Designing a minibinder against a response regulator receiver domain

The surface this binder covers is a largely hydrophobic stretch of helix, dotted with acidic residues and flanked by loops. It belongs to a response regulator receiver domain-containing protein from Burkholderiaceae.

Target sequence: MAQTKQILLVDDQADAIDALAMLLELDGHGVRTAYSGADALAVVETFIPDVALIDVSMPDMSGMHLVQLLRSNPALANTRLIALTGYAGDADKKKAAEAGFDAHVTKPVSMDQLTRLVAEAGGDRPAT

Starting minibinder, 84 residues: SLQRFVLKFESKYGSVQAELSEEEILEAARRIDEDLYRVVEEMIEEMGDKEGVLQVKIDLDKKTFLVVKEVKGNIKYVRRRLKR

The predicted pose of the binder on its target:
Amino acid sequence: MAQTKQILLVDDQADAIDALAMLLELDGHGVRTAYSGADALAVVETFIPDVALIDVSMPDMSGMHLVQLLRSNPALANTRLIALTGYAGDADKKKAAEAGFDAHVTKPVSMDQLTRLVAEAGGDRPAT
Amino acid sequence: SLQRFVLKFESKYGSVQAELSEEEILEAARRIDEDLYRVVEEMIEEMGDKEGVLQVKIDLDKKTFLVVKEVKGNIKYVRRRLKR
Repeated sequence: MAQTKQILLVDDQADAIDALAMLLELDGHGVRTAYSGADALAVVETFIPDVALIDVSMPDMSGMHLVQLLRSNPALANTRLIALTGYAGDADKKKAAEAGFDAHVTKPVSMDQLTRLVAEAGGDRPAT
Repeated sequence: SLQRFVLKFESKYGSVQAELSEEEILEAARRIDEDLYRVVEEMIEEMGDKEGVLQVKIDLDKKTFLVVKEVKGNIKYVRRRLKR
């Protein structure tokens, strides 16, 4: 089995993100959800994820703003930050990379891609 | 494996799915809805050792489940509302 990771999911579409949380929990991961940027900031006060998946298009605090705040938090220095995007446009993907995301996933979410991204989190990098 | 178990969540914003073990799809069904659990349990027993596919589809917008069992081209399904 792949190593258990601690995962934070941030998306204002609660039903969809809760479904994703269940699938990740079935893979053996620890999962916390937040339904806004403010909720996510509160969660990370007591939960240090290996990886966070963050919806870019949240209505109050965008994922672009949230990622900058998370990057400034030294407790999260080893946290892999992945953008969830509703748009496949190159400009939106480029903005996410420039904002500080380590990777991106276009909705709807591919579990194969997500499983690979999660497995790479926490500094477990393939040998060169 | 000769038997495949698929859990899919659907909404107007898209879908996510995973292929699960027998134990995992039973655990998921129990977490989602007790009637769903009983339907899945019964269909798994009916499959026995036969090659086949069991699909559980959760419609997050309509709050319904659909379980589809396909064995040797024969299809059985149950559709119901989720209690929650």

All structures and binding outcomes here are a model's in silico predictions, not measurements. Each candidate makes substitutions in the baseline, the best binder so far.

Problem: Val16 rests against target Leu23 and Met111, and Ala28 grazes target Met22 and Leu26. What happens with arginine in place of Val16 and methionine in place of Ala28?

Solution: Predicted binding is weaker, and no reliable pose emerges. Charge or bulk may suit this hydrophobic patch poorly.

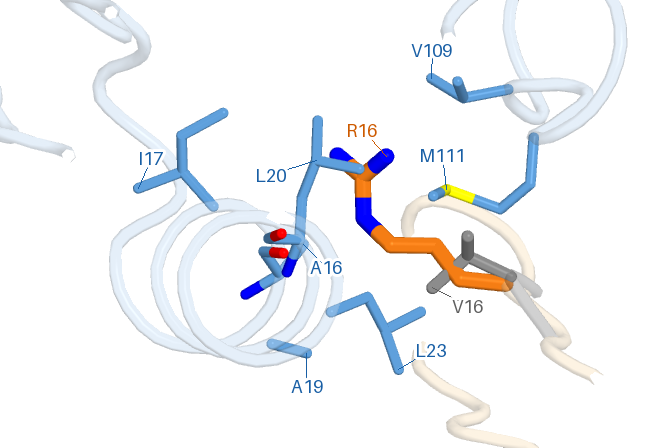
Arginine in place of Val16, overlaid on the earlier pose near target Leu23 and Met111, with the old side chain gray, the new orange and the target blue. These views use one predicted model apiece and draw its polar contacts as dashes; the text goes by what most predictions agree on, which may be fewer bonds.

Problem: On the binder's first helix, Glu24 brushes target Leu26, while Arg31 meets target Met22 and pairs with target Glu25. What about arginine in place of Glu24 and tryptophan in place of Arg31?

Solution: The candidate underperforms in silico and cannot be placed confidently. Removing Arg31's salt bridge may contribute.

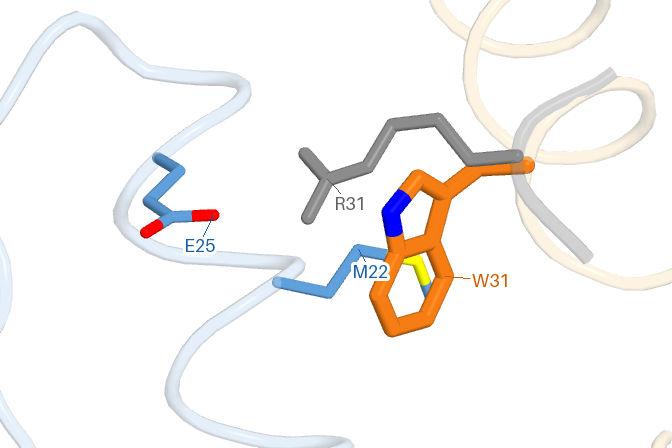
Tryptophan in place of Arg31, beside target Met22 and Glu25.

Problem: Val16 contacts target Leu23 and Met111, and Lys63 forms a salt bridge with target Asp15. How do isoleucine in place of Val16 and arginine in place of Lys63 fare?

Solution: The pair is predicted to be harmless, and the baseline stays. Ile16 keeps valine's partners while Arg63 loses the bridge, so a gain and a loss might cancel.

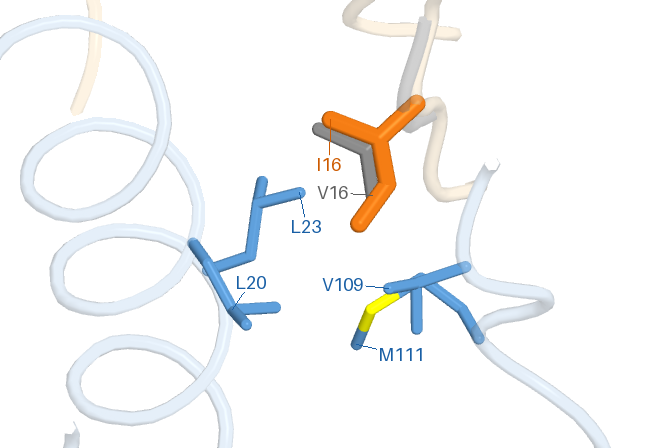
Isoleucine in place of Val16, near target Leu23 and Met111.

Problem: Val16 meets target Leu23 and Met111, while Glu24 and Ala28 skim target Leu26. What follows from methionine in place of Val16, phenylalanine in place of Glu24 and tyrosine in place of Ala28?

Solution: This candidate is predicted to bind more weakly. Its pose is uncertain, though the larger side chains may crowd the interface.

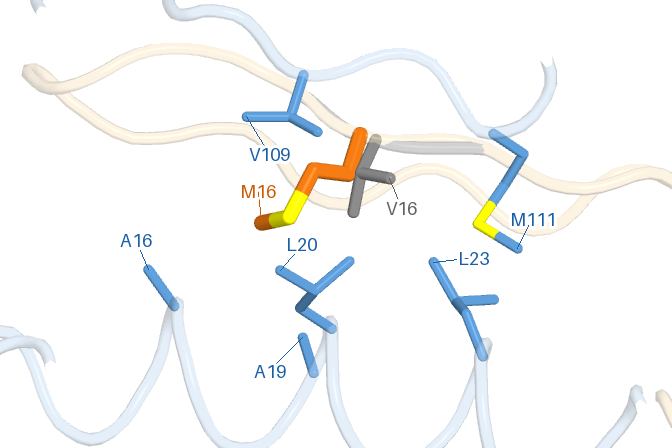
Methionine in place of Val16, near target Leu23 and Met111.

Problem: What if only those light contacts with target Leu26 change, with methionine in place of Glu24 and tyrosine in place of Ala28?

Solution: The pair is predicted to be harmful, with no dependable pose. Every candidate with a large residue at binder position 28 has underperformed, suggesting limited room.

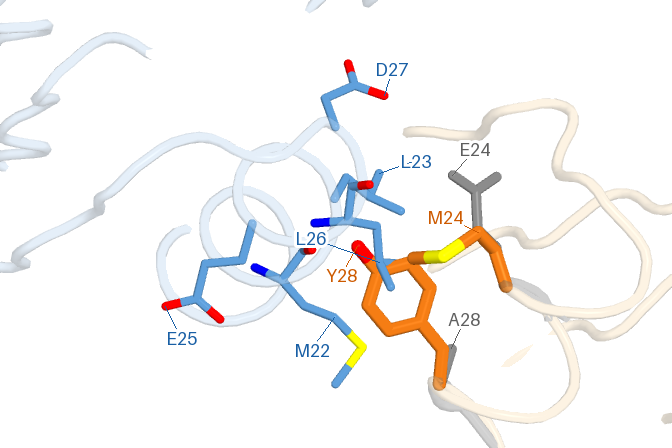
Tyrosine in place of Ala28 and methionine in place of Glu24, overlaid on the earlier pose near target Met22 and Leu26.

Problem: With Val16 still on target Leu23 and Met111, and Glu24 grazing target Leu26, what about isoleucine in place of Val16 and lysine in place of Glu24?

Solution: Predicted binding is far stronger, making this the baseline. Ile16 additionally reaches target Leu20 and Val109, while Lys24 lies against target Leu26 and hydrogen bonds to its backbone. Fuller packing and a positive charge near acidic residues may both help.

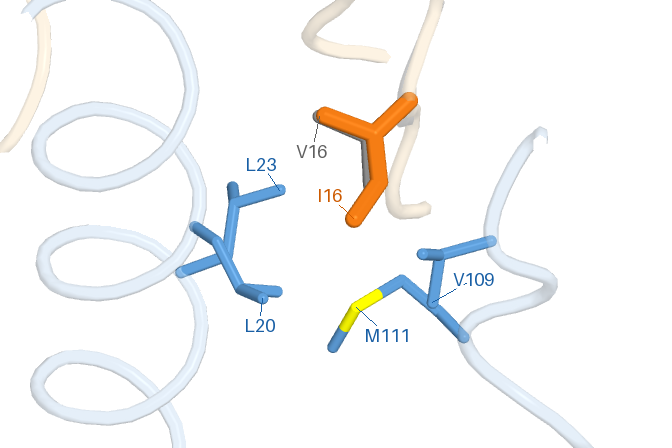
Isoleucine in place of Val16, among target Leu20, Leu23, Val109 and Met111.

Problem: Leu2 has no steady partner, Tyr13 touches target Gln13, and Ser15 brushes target Pro108 and Val109. How do asparagine in place of Leu2, glutamine in place of Tyr13 and glycine in place of Ser15 fare?

Solution: The candidate outperforms in silico and becomes the baseline. Binder Gln13 keeps tyrosine's partner, and Gly15 and Gln17 gain backbone hydrogen bonds to target Val109. Ile16 trades target Leu23 for Ala19, and Lys24 leaves target Leu26. Glycine plausibly lets the binder's second strand approach the target loop.

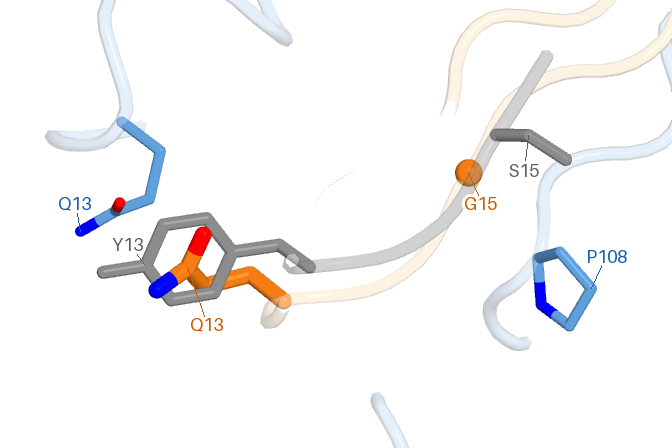
Glutamine in place of Tyr13 and glycine in place of Ser15, near target Gln13 and Pro108.

Problem: Ser11 and Lys57 lack steady target contacts, while Gln17's backbone bonds to target Val109 and Met111. What about threonine in place of Ser11, leucine in place of Gln17 and glutamate in place of Lys57?

Solution: The set is predicted to be helpful and carries forward. Leu17 keeps the backbone bonds and Thr11 grazes target Ala16, which hardly explains the gain.

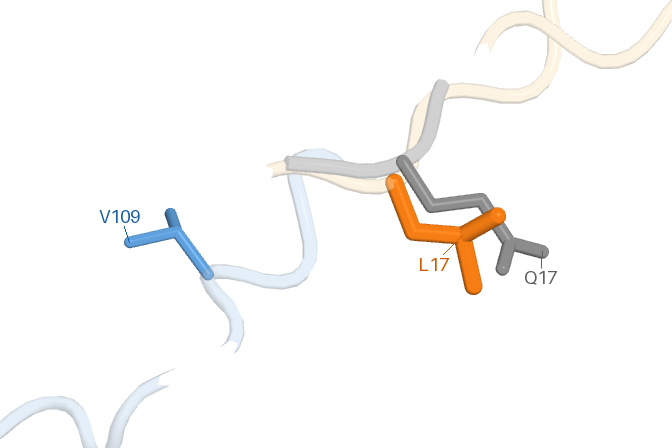
Leucine in place of Gln17, beside target Val109.

Problem: Gly15 bonds to target Val109, and Lys24 now forms a salt bridge with target Asp27. What happens with serine in place of Gly15 and glutamate in place of Lys24?

Solution: Predicted binding is far weaker. Ser15 and Leu17 lose their bonds to target Val109, Ile16 loses some packing, and Glu24 sits near target Asp27. Disturbed backbone pairing and charge repulsion may both contribute.

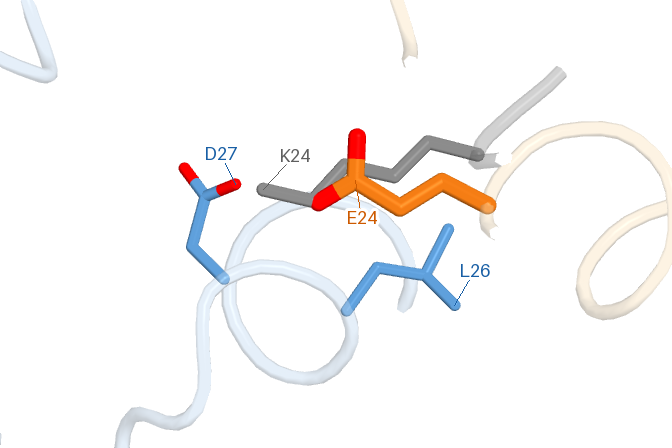
Glutamate in place of Lys24, near target Leu26 and Asp27.

Problem: Leu17 bonds to target Val109 and Met111, and Ala18 nestles against that methionine. How do phenylalanine in place of Leu17 and isoleucine in place of Ala18 fare?

Solution: The candidate underperforms badly in silico, without a trustworthy pose. Isoleucine may be too bulky for alanine's spot.

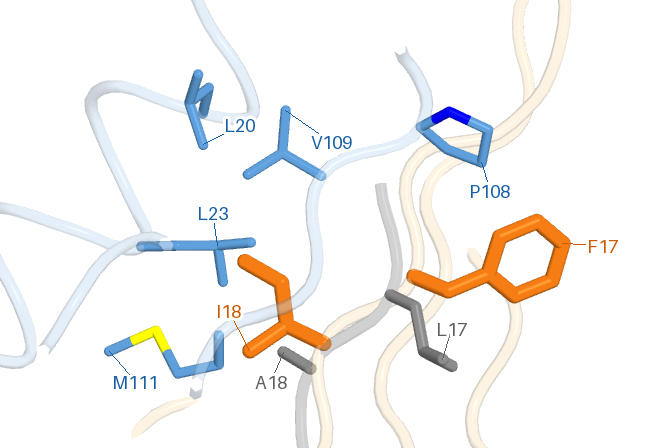
Isoleucine in place of Ala18 and phenylalanine in place of Leu17, near target Val109 and Met111.

Problem: Leu7 skims target Leu23, Phe9 covers target Ala19, Met22 and Leu23, and Leu17 pairs with the target backbone. What about phenylalanine in place of both Leu7 and Leu17, with serine in place of Phe9?

Solution: This candidate is predicted to bind much more weakly. Phe7 reaches target Leu23, but Ser9 only grazes target Ala19, so lost hydrophobic cover is the likely cause. Phe17 keeps its backbone bonds, casting suspicion on Ile18 in the previous candidate.

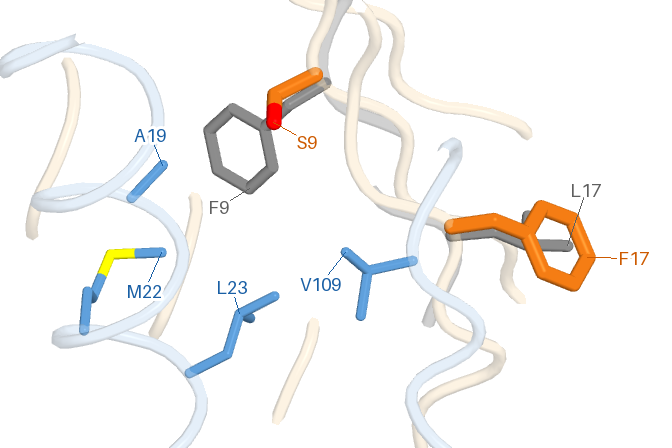
Phenylalanine in place of Leu17 and serine in place of Phe9, with target Ala19, Met22, Leu23 and Val109.

Problem: Phe9 covers that same patch, and Leu60, in a binder loop, rests on target Asp15 and Ala16. What follows from methionine in place of Phe9 and phenylalanine in place of Leu60?

Solution: The pair is predicted to be very harmful. Met9 misses target Met22, although Phe60 adds target Ala19. A flexible chain may replace a flat ring poorly, or Phe60 may fit awkwardly.

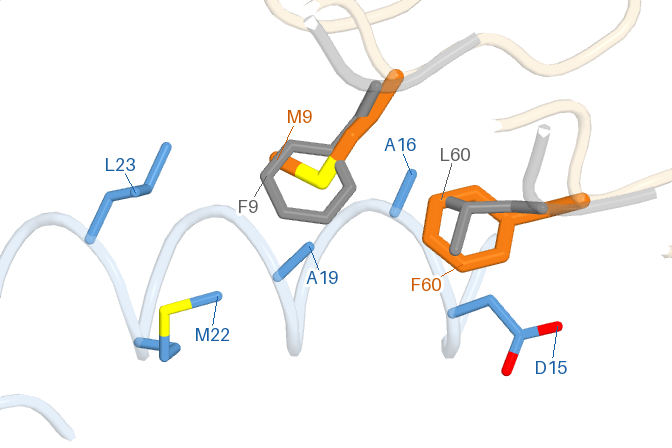
Methionine in place of Phe9 and phenylalanine in place of Leu60, near target Asp15, Ala19 and Met22.

Problem: The strand residues Gln55 and Leu66 make no steady target contact. What does lysine in place of each do?

Solution: The candidate is predicted to bind more tightly and becomes the baseline. Neither lysine steadily touches the target, so contacts offer no explanation. Longer-range attraction to the acidic target is possible.

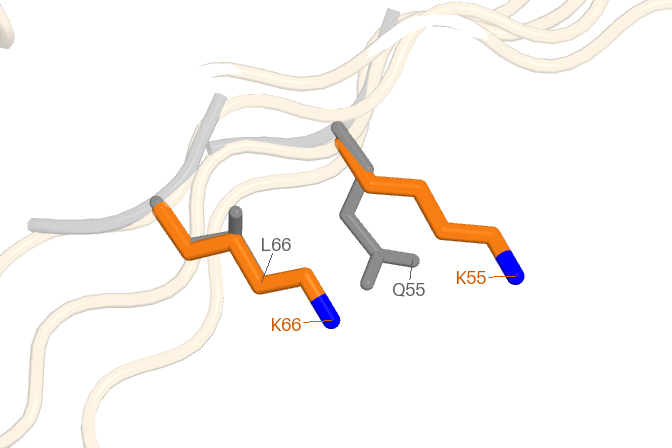
Lysine in place of both Gln55 and Leu66, with no target residue close enough to draw.

Problem: Binder Gln13 touches target Gln13, and Arg31 lies across target Met22 and Leu26. What about tyrosine in place of Gln13 and isoleucine in place of Arg31?

Solution: Predicted binding is weaker. Tyr13 keeps the contact, but Ile31 loses target Leu26, perhaps for lack of reach.

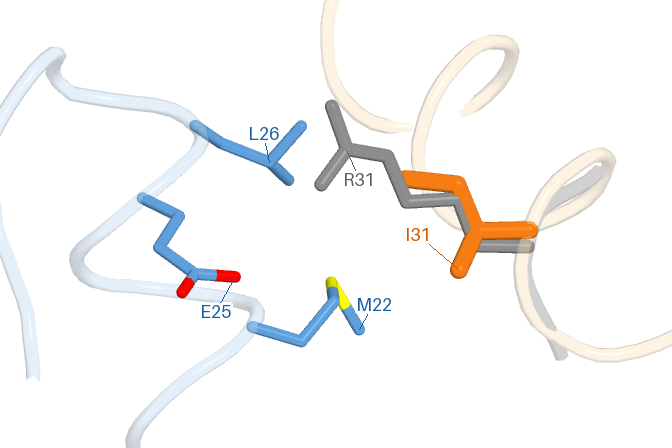
Isoleucine in place of Arg31, near target Met22, Glu25 and Leu26.

Problem: Binder Gln13 meets target Gln13, Leu17 bonds to target Val109 and Met111, and Ala28 contacts target Met22. How do asparagine in place of Gln13, arginine in place of Leu17 and valine in place of Ala28 fare?

Solution: Predicted binding is about the same, so the baseline stays. Asn13 and Val28 make only glancing contacts, while Leu7 settles onto target Leu23. Arg17 keeps the backbone bonds, which probably explains that position's tolerance.

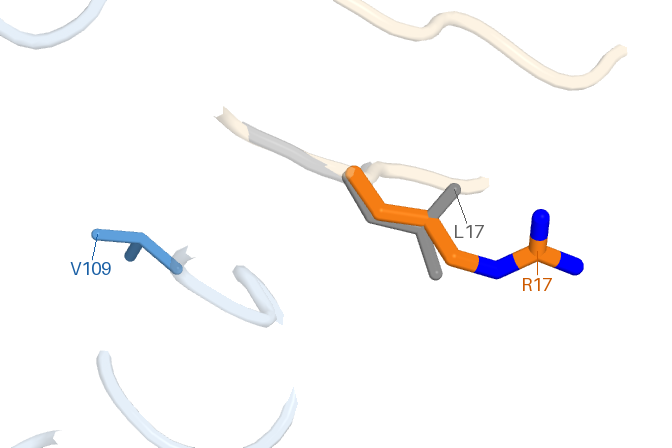
Arginine in place of Leu17, beside target Val109.

Problem: Val6 has no steady partner, Gly15 bonds to target Val109, and Ile16 sits among target Ala19, Leu20, Val109 and Met111. What about isoleucine in place of Val6, serine in place of Gly15 and leucine in place of Ile16?

Solution: The candidate underperforms sharply in silico. Leu16 trades target Val109 for Leu23, Ser15 loses its backbone bond, and Leu17 loses its bond to target Met111. Both returns to serine accompany disrupted pairing, suggesting glycine matters.

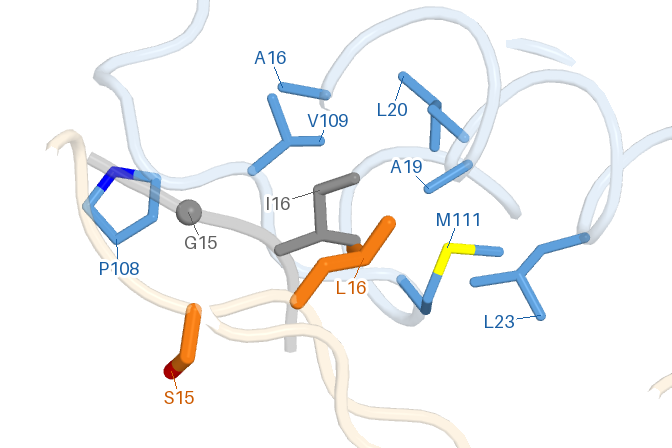
Leucine in place of Ile16 and serine in place of Gly15, near target Pro108, Val109 and Met111.

Problem: Phe9 now rests on target Ala19 and Leu23, and Glu27 on target Leu26. What happens with isoleucine in place of Phe9 and serine in place of Glu27?

Solution: The pair is predicted to be harmful. Ser27 keeps its partner, but Ile9 only brushes target Ala19, and Leu60 leaves target Ala16. The missing ring again seems responsible.

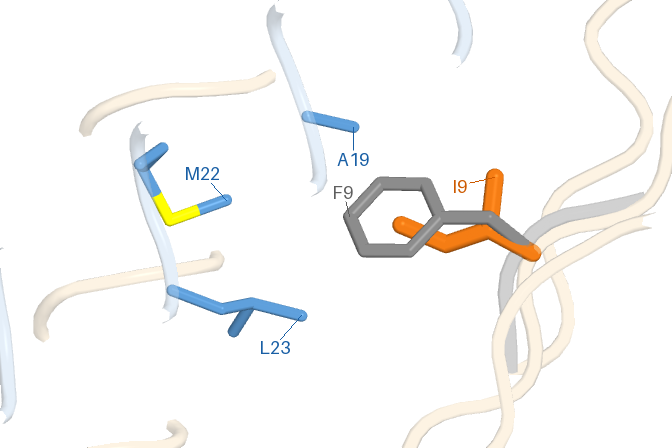
Isoleucine in place of Phe9, near target Ala19, Met22 and Leu23.

Problem: Binder Leu20 grazes target Leu23, Leu60 covers target Asp15 and Ala16, and Lys63 pairs with that aspartate. What about valine in place of Leu20, glycine in place of Leu60 and leucine in place of Lys63?

Solution: Predicted binding is far weaker, with no reliable pose. Removing both packing and charge pairing around target Asp15 is a plausible cause.

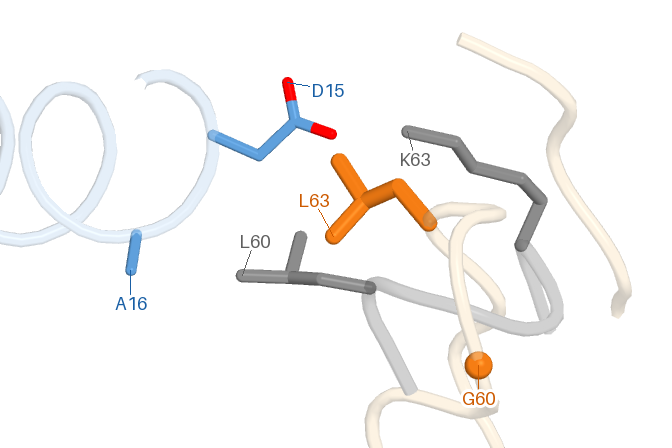
Glycine in place of Leu60 and leucine in place of Lys63, overlaid on the earlier pose near target Asp15 and Ala16.

The best design is the candidate that adds Lys55 and Lys66, inheriting Asn2, Thr11, Gln13, Gly15, Ile16, Leu17, Lys24 and Glu57. Its interface is confidently modelled, and it is predicted to bind far more tightly than the start.

Final sequence: SNQRFVLKFETKQGGILAELSEEKILEAARRIDEDLYRVVEEMIEEMGDKEGVLKVEIDLDKKTFKVVKEVKGNIKYVRRRLKR

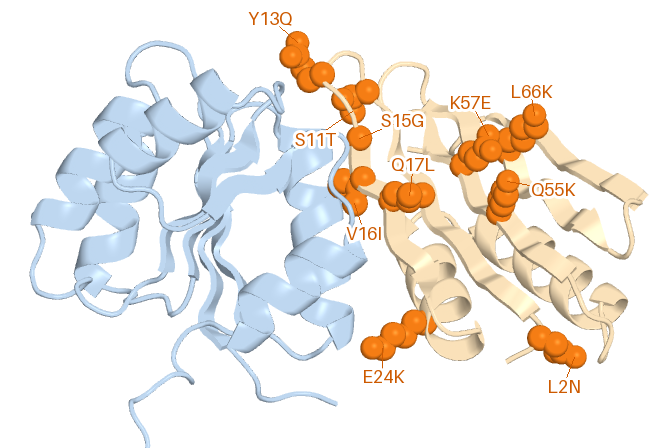
The final complex, with the target pale blue, the binder pale orange and side chains that differ from the start as orange spheres.

Although no substitution is tested alone, the predictions favor a binder strand that pairs with the backbone of target Val109 and Met111, with glycine at 15, isoleucine filling the hydrophobic patch at 16 and a small residue at 18. Position 17 accepts varied side chains. Along the target helix, they favor the binder's aromatic Phe9, long Arg31 and hydrophobic Ile32 and Leu60, with Lys24 and Lys63 meeting target Asp27 and Asp15. They argue against serine at binder position 15, losing the ring at 9, negative charge at 24 and bulky side chains at 18 or 28.